# Reshaping a minibinder's interface with a VapC toxin

The surface covered by the binder was a patch of beta strands, rich in aliphatic and aromatic side chains and bordered by loops and helices bearing polar and charged groups. It belonged to the target, a VapC family toxin of a type II toxin-antitoxin system from an Acidimicrobiales bacterium. All structures and outcomes here were computed rather than measured, so real binding may differ.

Target sequence: MSGGLLYVDTSALLRRYVAAPHRLMVVEAMEATSVWVASTLTRTEILLALQEVVVSPEQLSVLWATVRGEWDAFWEVPIDQRCLNRAVDIGGQFGLGTIDALQLAAADRLPRPARFLTLERQQIPAAAELGFEVISALDATQ

Starting binder sequence: MSIREIVRKFKEFIEENFAELMGMTPSEQKEAFKDFFEELDEDLSEEEMEELAEIFLALLKIWKPR

This is the structural model for those sequences.
């Protein structure tokens, strides 16, 4: 098994479904990992993001169906009170906005070792400090 | 069988057997998971089944059934 455990942030997951920069890196990282994890928040964010960027109603309907069909293959982390409380700690510690903090709080529930896939620069230092192997195309800033 | 289909079927297995699984020790749960994967896909190696079982044993702790 080539796998392990991958938490997929919304910023990266969107690239799986649309033609955009870094799509190949995202698809390759996901296919290299056995178990994909995302939060309940991520599902909502992806469906809304597709609605915002996809002009054709017919194409949007197909993409929504694709996301919903693939979602059954994700392990979903609930946004429960524990996650909400942890997000406050993480957001305060790393100076993150609410959505970024919630993504990291959801990922923090995972056992380590685990990988964290993101295209949000501000998440990278926090994910690394939390013990993840961070995968991103945007790791050029130190 | 693809890994994604295996994961999907595993989640169905958990939902259908949750009460029984919660009455097991972690070691018993792990063996149940390996038995499930072996029955599901004969092409999975012992190493692959072991790794999957370990991952899902850990993830079960964050699953919140209804």
């Amino acid at each position: 098994m080539s796998g392990g455990l991958l938490y997929v942030d919304t910023s990266a997951l969107l690239r799986r479904y649309v033609a955009a920069p870094h799509r190949l890196m995202v698809v390759e990282a996901m296919e290299a990992t056995s178990v994909w994890v995302a939060s309940t928040l991520t599902r909502t964010e992806i469906l809304l993001a597709l609605q915002e960027v996809v002009v054709s109603p017919e194409q949007l309907s197909v993409l929504w169906a694709t996301v919903r069909g693939e979602w059954d293959a994700f392990w979903e982390v609930p946004i429960d009170q524990r996650c909400l409380n942890r997000a406050v700690d993480i957001g305060g510690q790393f100076g993150l906005g609410t959505i970024d903090a919630l993504q990291l709080a959801a990922a923090d529930r995972l056992p380590r070792p685990a990988r964290f896939l993101t295209l949000e620069r501000q998440q990278i230092p926090a994910a690394a400090e939390l013990g993840f192997e961070v995968i991103s195309a945007l790791d050029a800033t130190q | 069988m693809s890994i994604r289909e295996i994961v999907r079927k595993f989640k169905e297995f958990i939902e259908e057997n949750f009460a029984e699984l919660m009455g097991m020790t972690p070691s018993e749960q792990k063996e149940a998971f390996k038995d499930f994967f072996e029955e599901l896909d004969e092409d999975l190696s012992e190493e692959e089944m072991e790794e999957l079982a370990e991952i899902f044993l850990a993830l079960l702790k964050i699953w919140k059934p209804r």

The binder was a helical protein of 66 residues. Its helix 1 lay against target residues Ser34, Trp36 and Asp72 through Trp75, while helix 3 crossed the target's Leu5, Val35, Trp75 and Pro111. Each variant carried one or more swaps and was compared with the working design, the best sequence up to that point.

## Helix 3 and the binder's outer surface

Leu52Trp, Phe56Tyr, Leu59Met and Ile62Phe, made together, appeared in the prediction to impair binding severely. In the starting binder, Phe56, Leu59 and Ile62 all leaned on target Trp75, while Leu52 only grazed target Ser34 and Val35. The variant could not be placed reliably on the target. Extra bulk may have spoiled the fit of this hydrophobic face, but no single swap could be blamed.

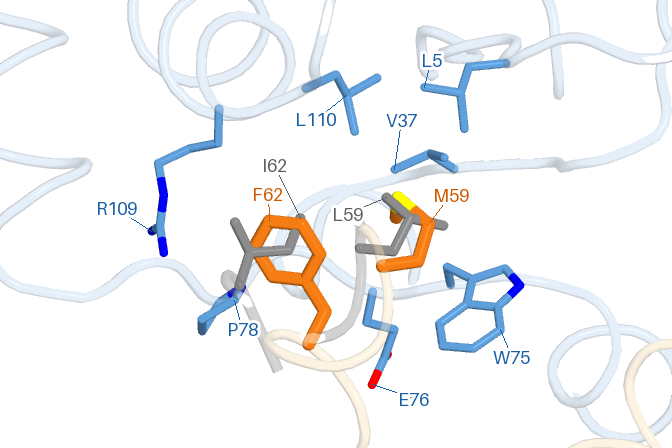
Leu59Met and Ile62Phe near target Leu5, Trp75 and Arg109, with old side chains in gray, new ones in orange and target residues in blue. Throughout, dashed lines are the polar contacts of just the one model drawn; the text goes by what most predictions agree on, which may be fewer bonds.

Under Ala19Gly, predicted binding was essentially unaffected. Neither alanine nor glycine at this helix 1 position kept up any contact with the target, so removing the methyl group probably took nothing from the interface. The swap was not kept.

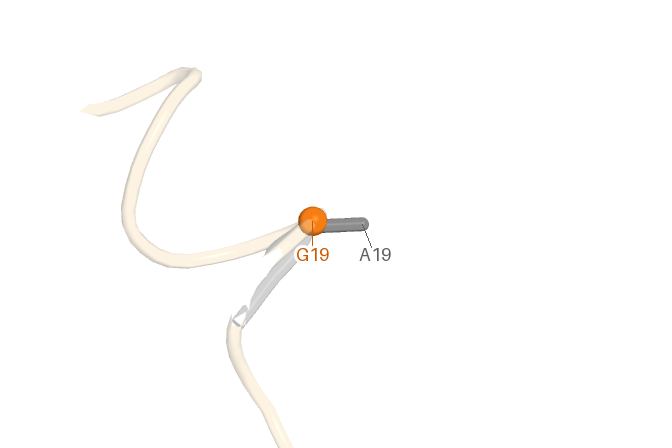
Ala19Gly, with no target residue near enough to draw.

Introducing Glu38Arg gave no real shift in computed binding. This reversed a charge on helix 2, but neither side chain engaged the target, which likely explained the indifference. The starting sequence remained the working design.

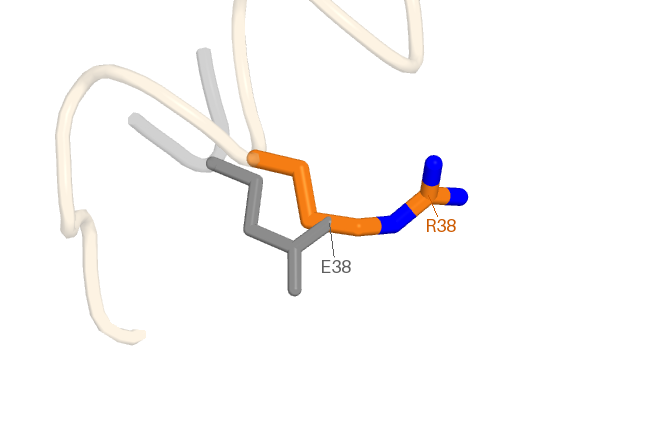
Glu38Arg, with no target residue within drawing range.

Predicted binding by the variant combining Leu52Val, Ala58Arg, Leu60Val and Lys64Phe trailed far behind that of the working design. Of these helix 3 residues, only Ala58 had rested firmly on the target, at Pro111. The leucines had brushed the surface, and Lys64 had no lasting partner. No dependable binding arrangement emerged for the variant. Arginine may have crowded the proline, and valine favors helices less than leucine does, but these possibilities could not be separated.

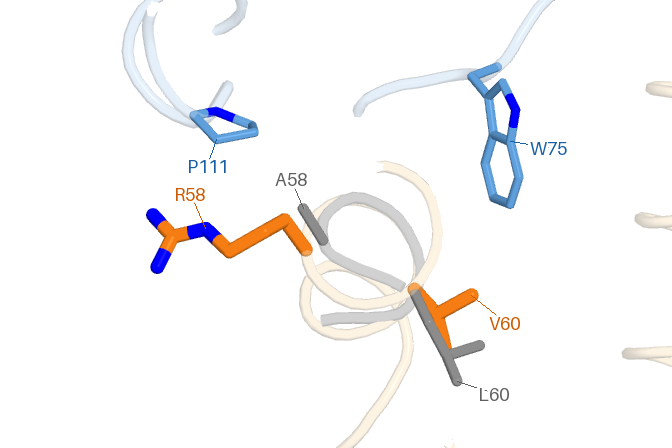
Ala58Arg and Leu60Val beside target Trp75 and Pro111.

The modelled affinity of the Glu48Trp variant, set against the working design, came out even. The glutamate, early in helix 3, had no regular partner, whereas tryptophan lay against target Met1. Binder Lys64 also picked up target Pro78. Packing against a chain terminus, which is often mobile, may have been worth little, and the swap was left behind.

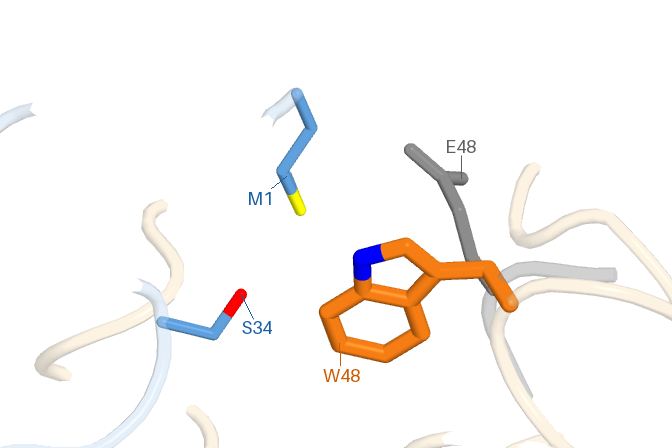
Glu48Trp with target Met1 and Ser34.

Computed for Leu59Ile: weaker binding to the target. Both isomers touched target Leu5 and Trp75 from helix 3, but isoleucine lacked leucine's backbone hydrogen bond to Trp75. Binder Ile62 also came off Trp75, while binder Arg66 gained a salt bridge with target Glu76. Isoleucine is similarly hydrophobic but branches closer to the backbone, suggesting that this site was sensitive to shape. Leucine stayed.

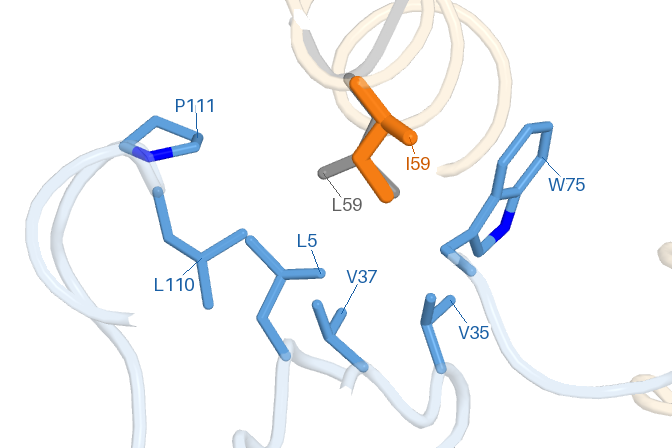
Leu59Ile among target Leu5, Val37, Trp75 and Leu110.

## The ends of helix 3 and the target's polar rim

Glu15Phe, Glu48Lys, Pro65Glu and Arg66Ser, made together, appeared in the prediction to improve binding. None of the original residues had held a consistent contact. Now Lys48 hydrogen-bonded to target Ser34, Glu65 at the end of helix 3 formed salt bridges with target Arg82 and Arg109, and the terminal Ser66 hydrogen-bonded to target Asp80. Phe15, on helix 1, found no partner.

Elsewhere, the backbone of binder Ile62 bonded to target Arg109, and binder Trp63 bonded to the backbone of target Glu76. Target Trp75 lost its packing with binder Lys11 and Ile62 and its bond to the Leu59 backbone. Placing a carboxylate by the target's arginines was a plausible source of the gain, though the credit belonged to the set. All four swaps entered the working design.

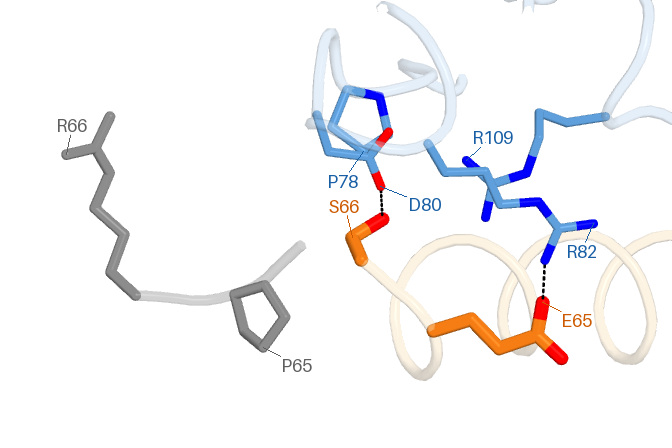
Pro65Glu and Arg66Ser near target Asp80, Arg82 and Arg109, with the old binder laid onto the new pose.

## Where helices 1 and 3 cross the target's strands

Under Arg4Leu, predicted binding was worse. In the working design, this helix 1 arginine lay against target Trp36 and Ala73 and hydrogen-bonded to the backbone of target Thr33 and Ser34. Leucine kept the packing without the bonds, and binder Lys11 returned to target Trp75. A sizeable, purely hydrophobic side chain may have been a poor match for this partly polar spot. Arginine was retained.

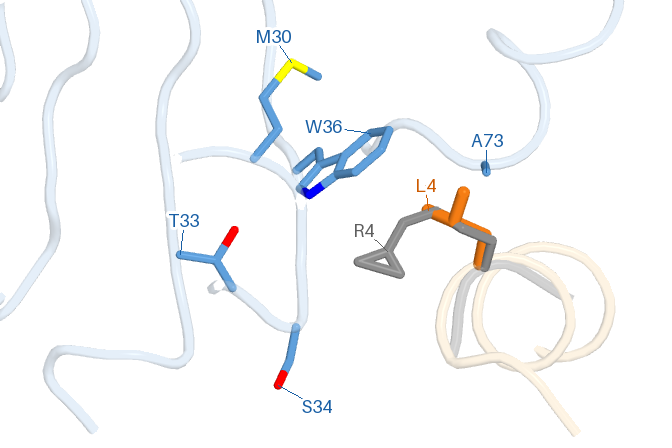
Arg4Leu beside target Thr33, Ser34, Trp36 and Ala73.

Introducing Ala58Gly brought an improvement in computed binding. Alanine had sat against target Pro111, which glycine hardly reached, and binder Ile55 gained contact with target Leu5. Glycine usually costs a helix some stability, but here losing a methyl group may have let helix 3 settle more snugly. Gly58 was carried forward.

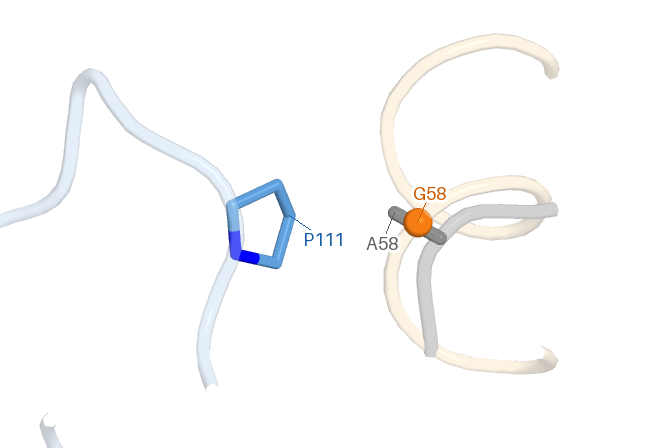
Ala58Gly opposite target Pro111.

Predicted binding by the Leu59Tyr variant fell far short of the working design's. Leucine had nestled among target Leu5, Val37, Trp75 and Leu110, whereas tyrosine kept only Trp75. Binder Ile62 lost target Val77, although binder Trp63 gained packing on target Glu76 and Pro78. The rigid, hydroxyl-tipped ring probably could not fit the hydrophobic pocket, and the swap was discarded.

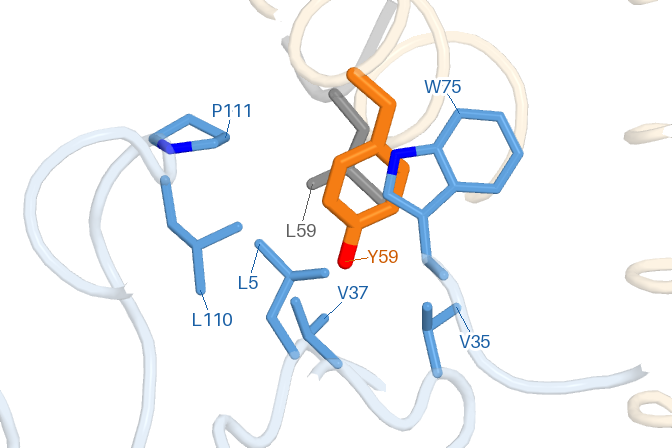
Leu59Tyr among target Leu5, Val37, Trp75 and Leu110.

The modelled affinity of the Arg4Trp variant came out behind that of the working design. Tryptophan lay on target Glu31 and Trp36, giving up arginine's contact with target Ala73 and its bonds to the Thr33 and Ser34 backbone. As with leucine, hydrophobic bulk seemed ill suited to this position.

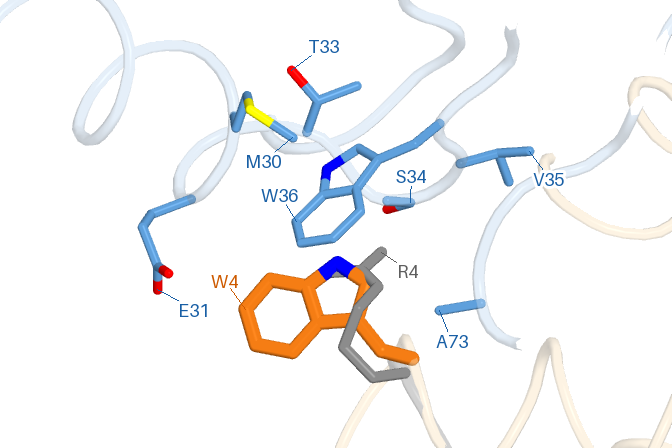
Arg4Trp near target Glu31, Ser34, Trp36 and Ala73.

Computed for Leu59Arg: much weaker binding. Leucine had occupied the pocket lined by target Leu5, Val37, Trp75 and Leu110, and with arginine the binder had no trustworthy placement. Burying a charge means stripping away its water, a cost these nonpolar residues were unlikely to repay.

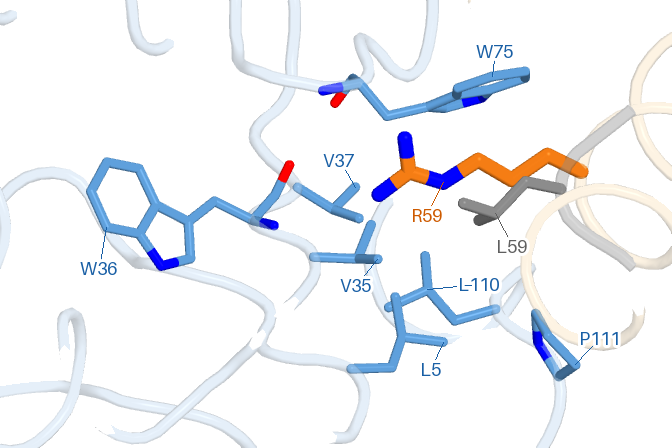
Leu59Arg near target Leu5, Val37, Trp75 and Leu110, with the variant laid onto the earlier design's pose.

Val7Phe appeared, as modelled, to impair binding greatly. Valine on helix 1 had touched target Ala73, and phenylalanine extended that reach to target Phe74 and Trp75. Meanwhile, binder Leu59 lost touch with target Val37. The large ring may have acted as a wedge, adding local contacts while disturbing the seating of helix 3. Valine stayed.

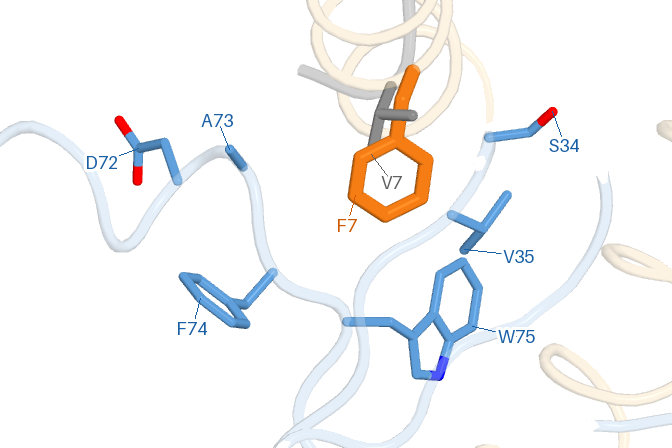
Val7Phe against target Ala73, Phe74 and Trp75.

Under Val7Met, Leu59Gln, Leu60Asp and Ile62Val together, predicted binding was far worse. Binder Val7 had met target Ala73, Leu59 had filled its pocket, Leu60 had skimmed target Trp75, and Ile62 had rested on target Val77 and Arg109. The new complex was too uncertain for its contacts to be read. Polar glutamine in the pocket was a reasonable suspect, given the other swaps at position 59, but it was not tested alone.

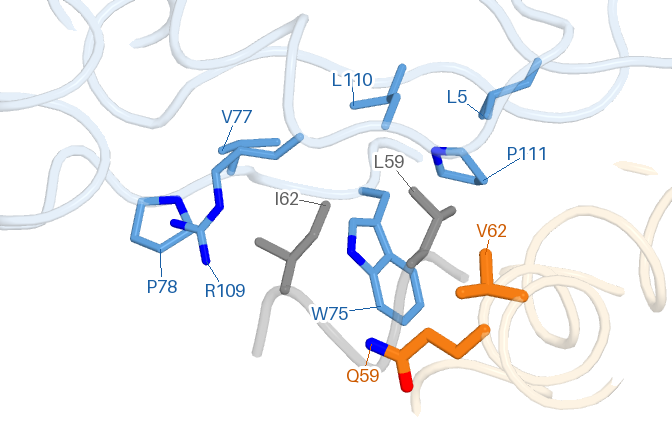
Leu59Gln and Ile62Val near target Leu5, Trp75, Val77 and Arg109, with the variant laid onto the earlier design's pose.

## Helix 1 and the edges of the interface

Introducing Ile3Val, Arg8Met, Glu51Leu and Ser66Ala produced a steep decline in predicted binding. On helix 1, Val3 kept target Ser34 but lost Met1, while Met8 lay on target Asp72 and Ala73 as arginine had. On helix 3, Glu51 had touched target Gly3 and hydrogen-bonded to the Gly4 backbone, and leucine did neither. Ala66 traded serine's bond to target Asp80 for packing on target Pro78.

Binder Lys48 also lost its bonds to target Ser34 and the Ser2 backbone, and binder Ile55 left target Val35. The loss of polar contacts around the rim may have driven the decline, though no swap was isolated and none was kept.

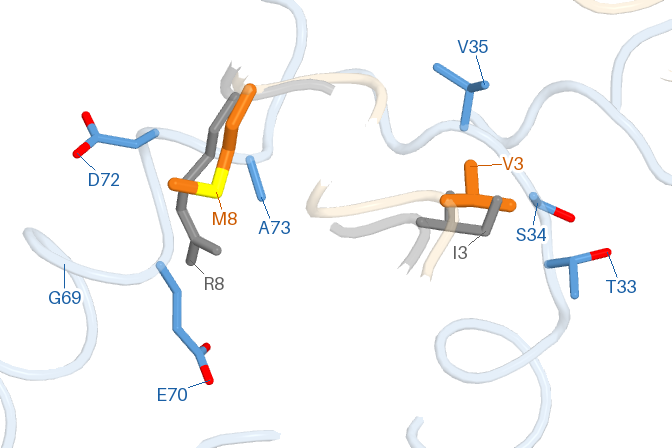
Arg8Met and Ile3Val with target Ser34, Asp72 and Ala73.

Computed binding by the Phe10Pro variant lagged far behind that of the working design. Both residues touched target Trp75, but the surrounding contacts shifted. Binder Arg4 and Val7 left target Ala73, the arginine bonding to target Glu31 and the Met30 backbone and the valine meeting target Val35. Binder Lys48 lost its bond to the target's Ser2 backbone. Proline lacks both an aromatic face and the amide hydrogen needed within a helix, so it may have covered Trp75 poorly and distorted helix 1.

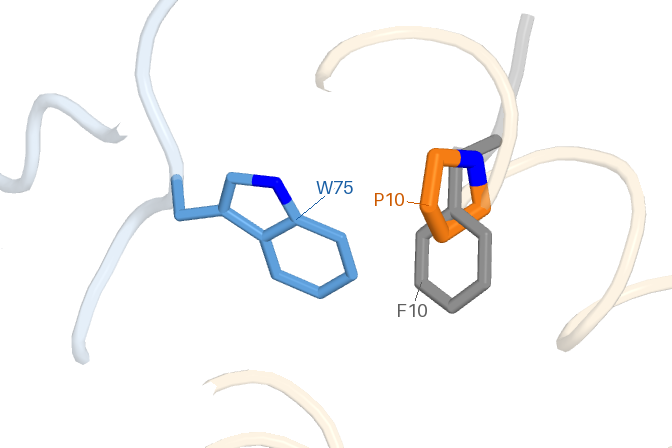
Phe10Pro next to target Trp75.

The predicted affinity of the Arg4Tyr variant, set against the working design, came out far behind. Tyrosine kept target Trp36 and Ala73 and added Glu70, but made no bonds to the target's Thr33 and Ser34 backbone. This again suggested a poor site for a bulky, largely nonpolar group, although the contacts did not explain why tyrosine fared worse than tryptophan.

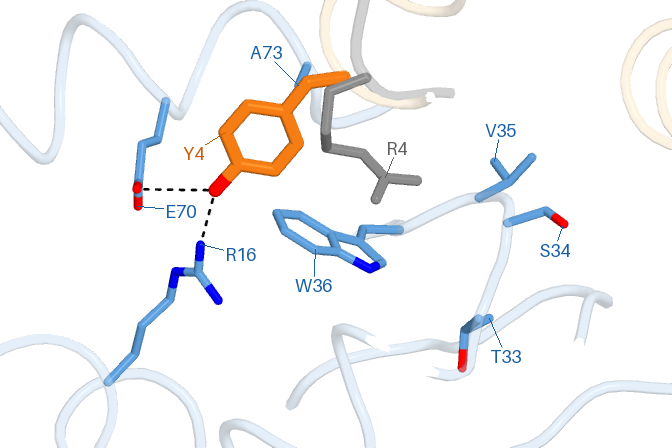
Arg4Tyr near target Ser34, Trp36, Glu70 and Ala73.

Computed for Ile3Met: tighter binding to the target. Isoleucine had touched target Met1 and Ser34, and methionine kept only Ser34. Binder Arg4 and Lys48 lost their bonds to the target backbone at Thr33 and Ser2, respectively, while binder Leu59 gained target Pro111. A flexible, unbranched side chain may have let the binder reseat a little, but the contacts offered no clear explanation. Met3 joined the working design.

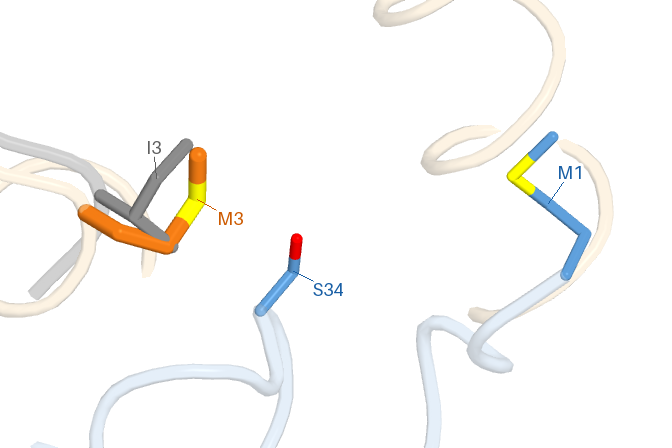
Ile3Met beside target Met1 and Ser34.

Arg4Pro appeared to have no appreciable effect on predicted binding. Proline stayed on target Trp36 but lacked arginine's contact with target Ala73 and its remaining bond to the Ser34 backbone. That bond therefore seemed dispensable, at least alongside binder Met3, and the earlier losses at position 4 may have owed more to unsuitable bulk. Proline is compact and is often tolerated in a helix's first turn, where its missing amide hydrogen matters less than it would at position 10. The working design kept arginine.

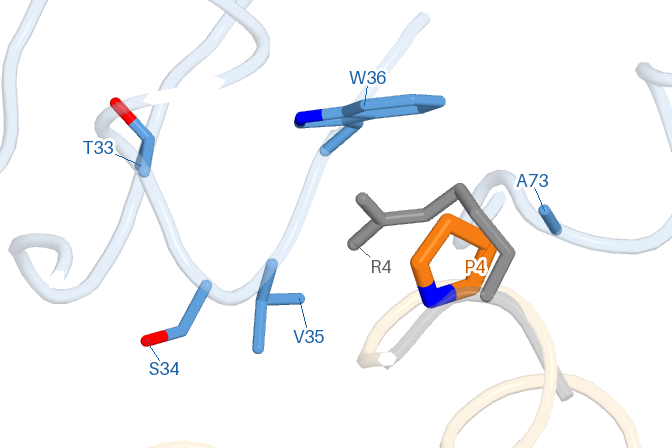
Arg4Pro with target Ser34, Trp36 and Ala73.

## The whole interface

The best design overall carried Ile3Met, Glu15Phe, Glu48Lys, Ala58Gly, Pro65Glu and Arg66Ser. It was predicted to bind far better than the starting design, and its interface was modelled with confidence.

Final binder sequence: MSMREIVRKFKEFIFENFAELMGMTPSEQKEAFKDFFEELDEDLSEEKMEELAEIFLGLLKIWKES

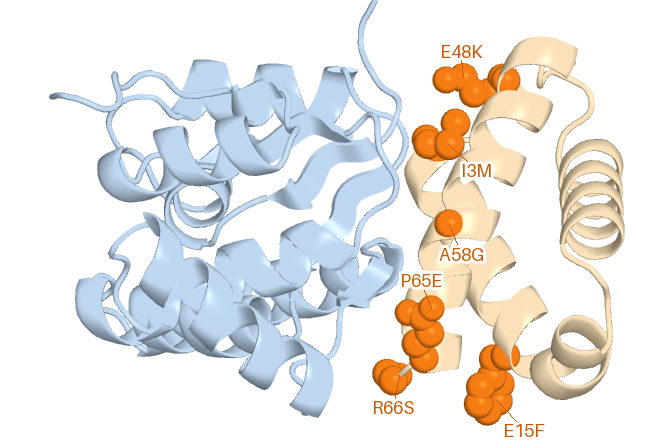
The whole final complex, with the target in pale blue, the binder in pale orange and side chains that differ from the start as orange spheres.

The predictions favored a hydrophobic center of closely matched shape. Binder Leu59 sat among target Leu5, Val37, Trp75, Leu110 and Pro111, flanked by the binder's aliphatic Ile55 and Ile62, while its aromatic Phe10, Phe56 and Trp63 gathered around target Trp75. Nearby, smaller side chains were preferred: valine over phenylalanine at position 7, and glycine over alanine at 58. Flexible methionine suited position 3.

Around that center, the favored design used polar partners. Binder Arg4, Arg8, Lys11 and Glu51 hydrogen-bonded to the target backbone, Lys48 bonded to target Ser34, and acidic Glu65 paired with target Arg82 and Arg109. Lys48 and Glu65 arrived within a group of swaps, so their individual worth remained uncertain.

The predictions argued against isoleucine, tyrosine or arginine at binder position 59, leucine or large aromatics at 4, and proline in the middle of helix 1. Single swaps away from the interface made little difference, and added contacts alone were a poor guide. What the predictions favored was a well-seated Leu59 surrounded by a matching polar rim.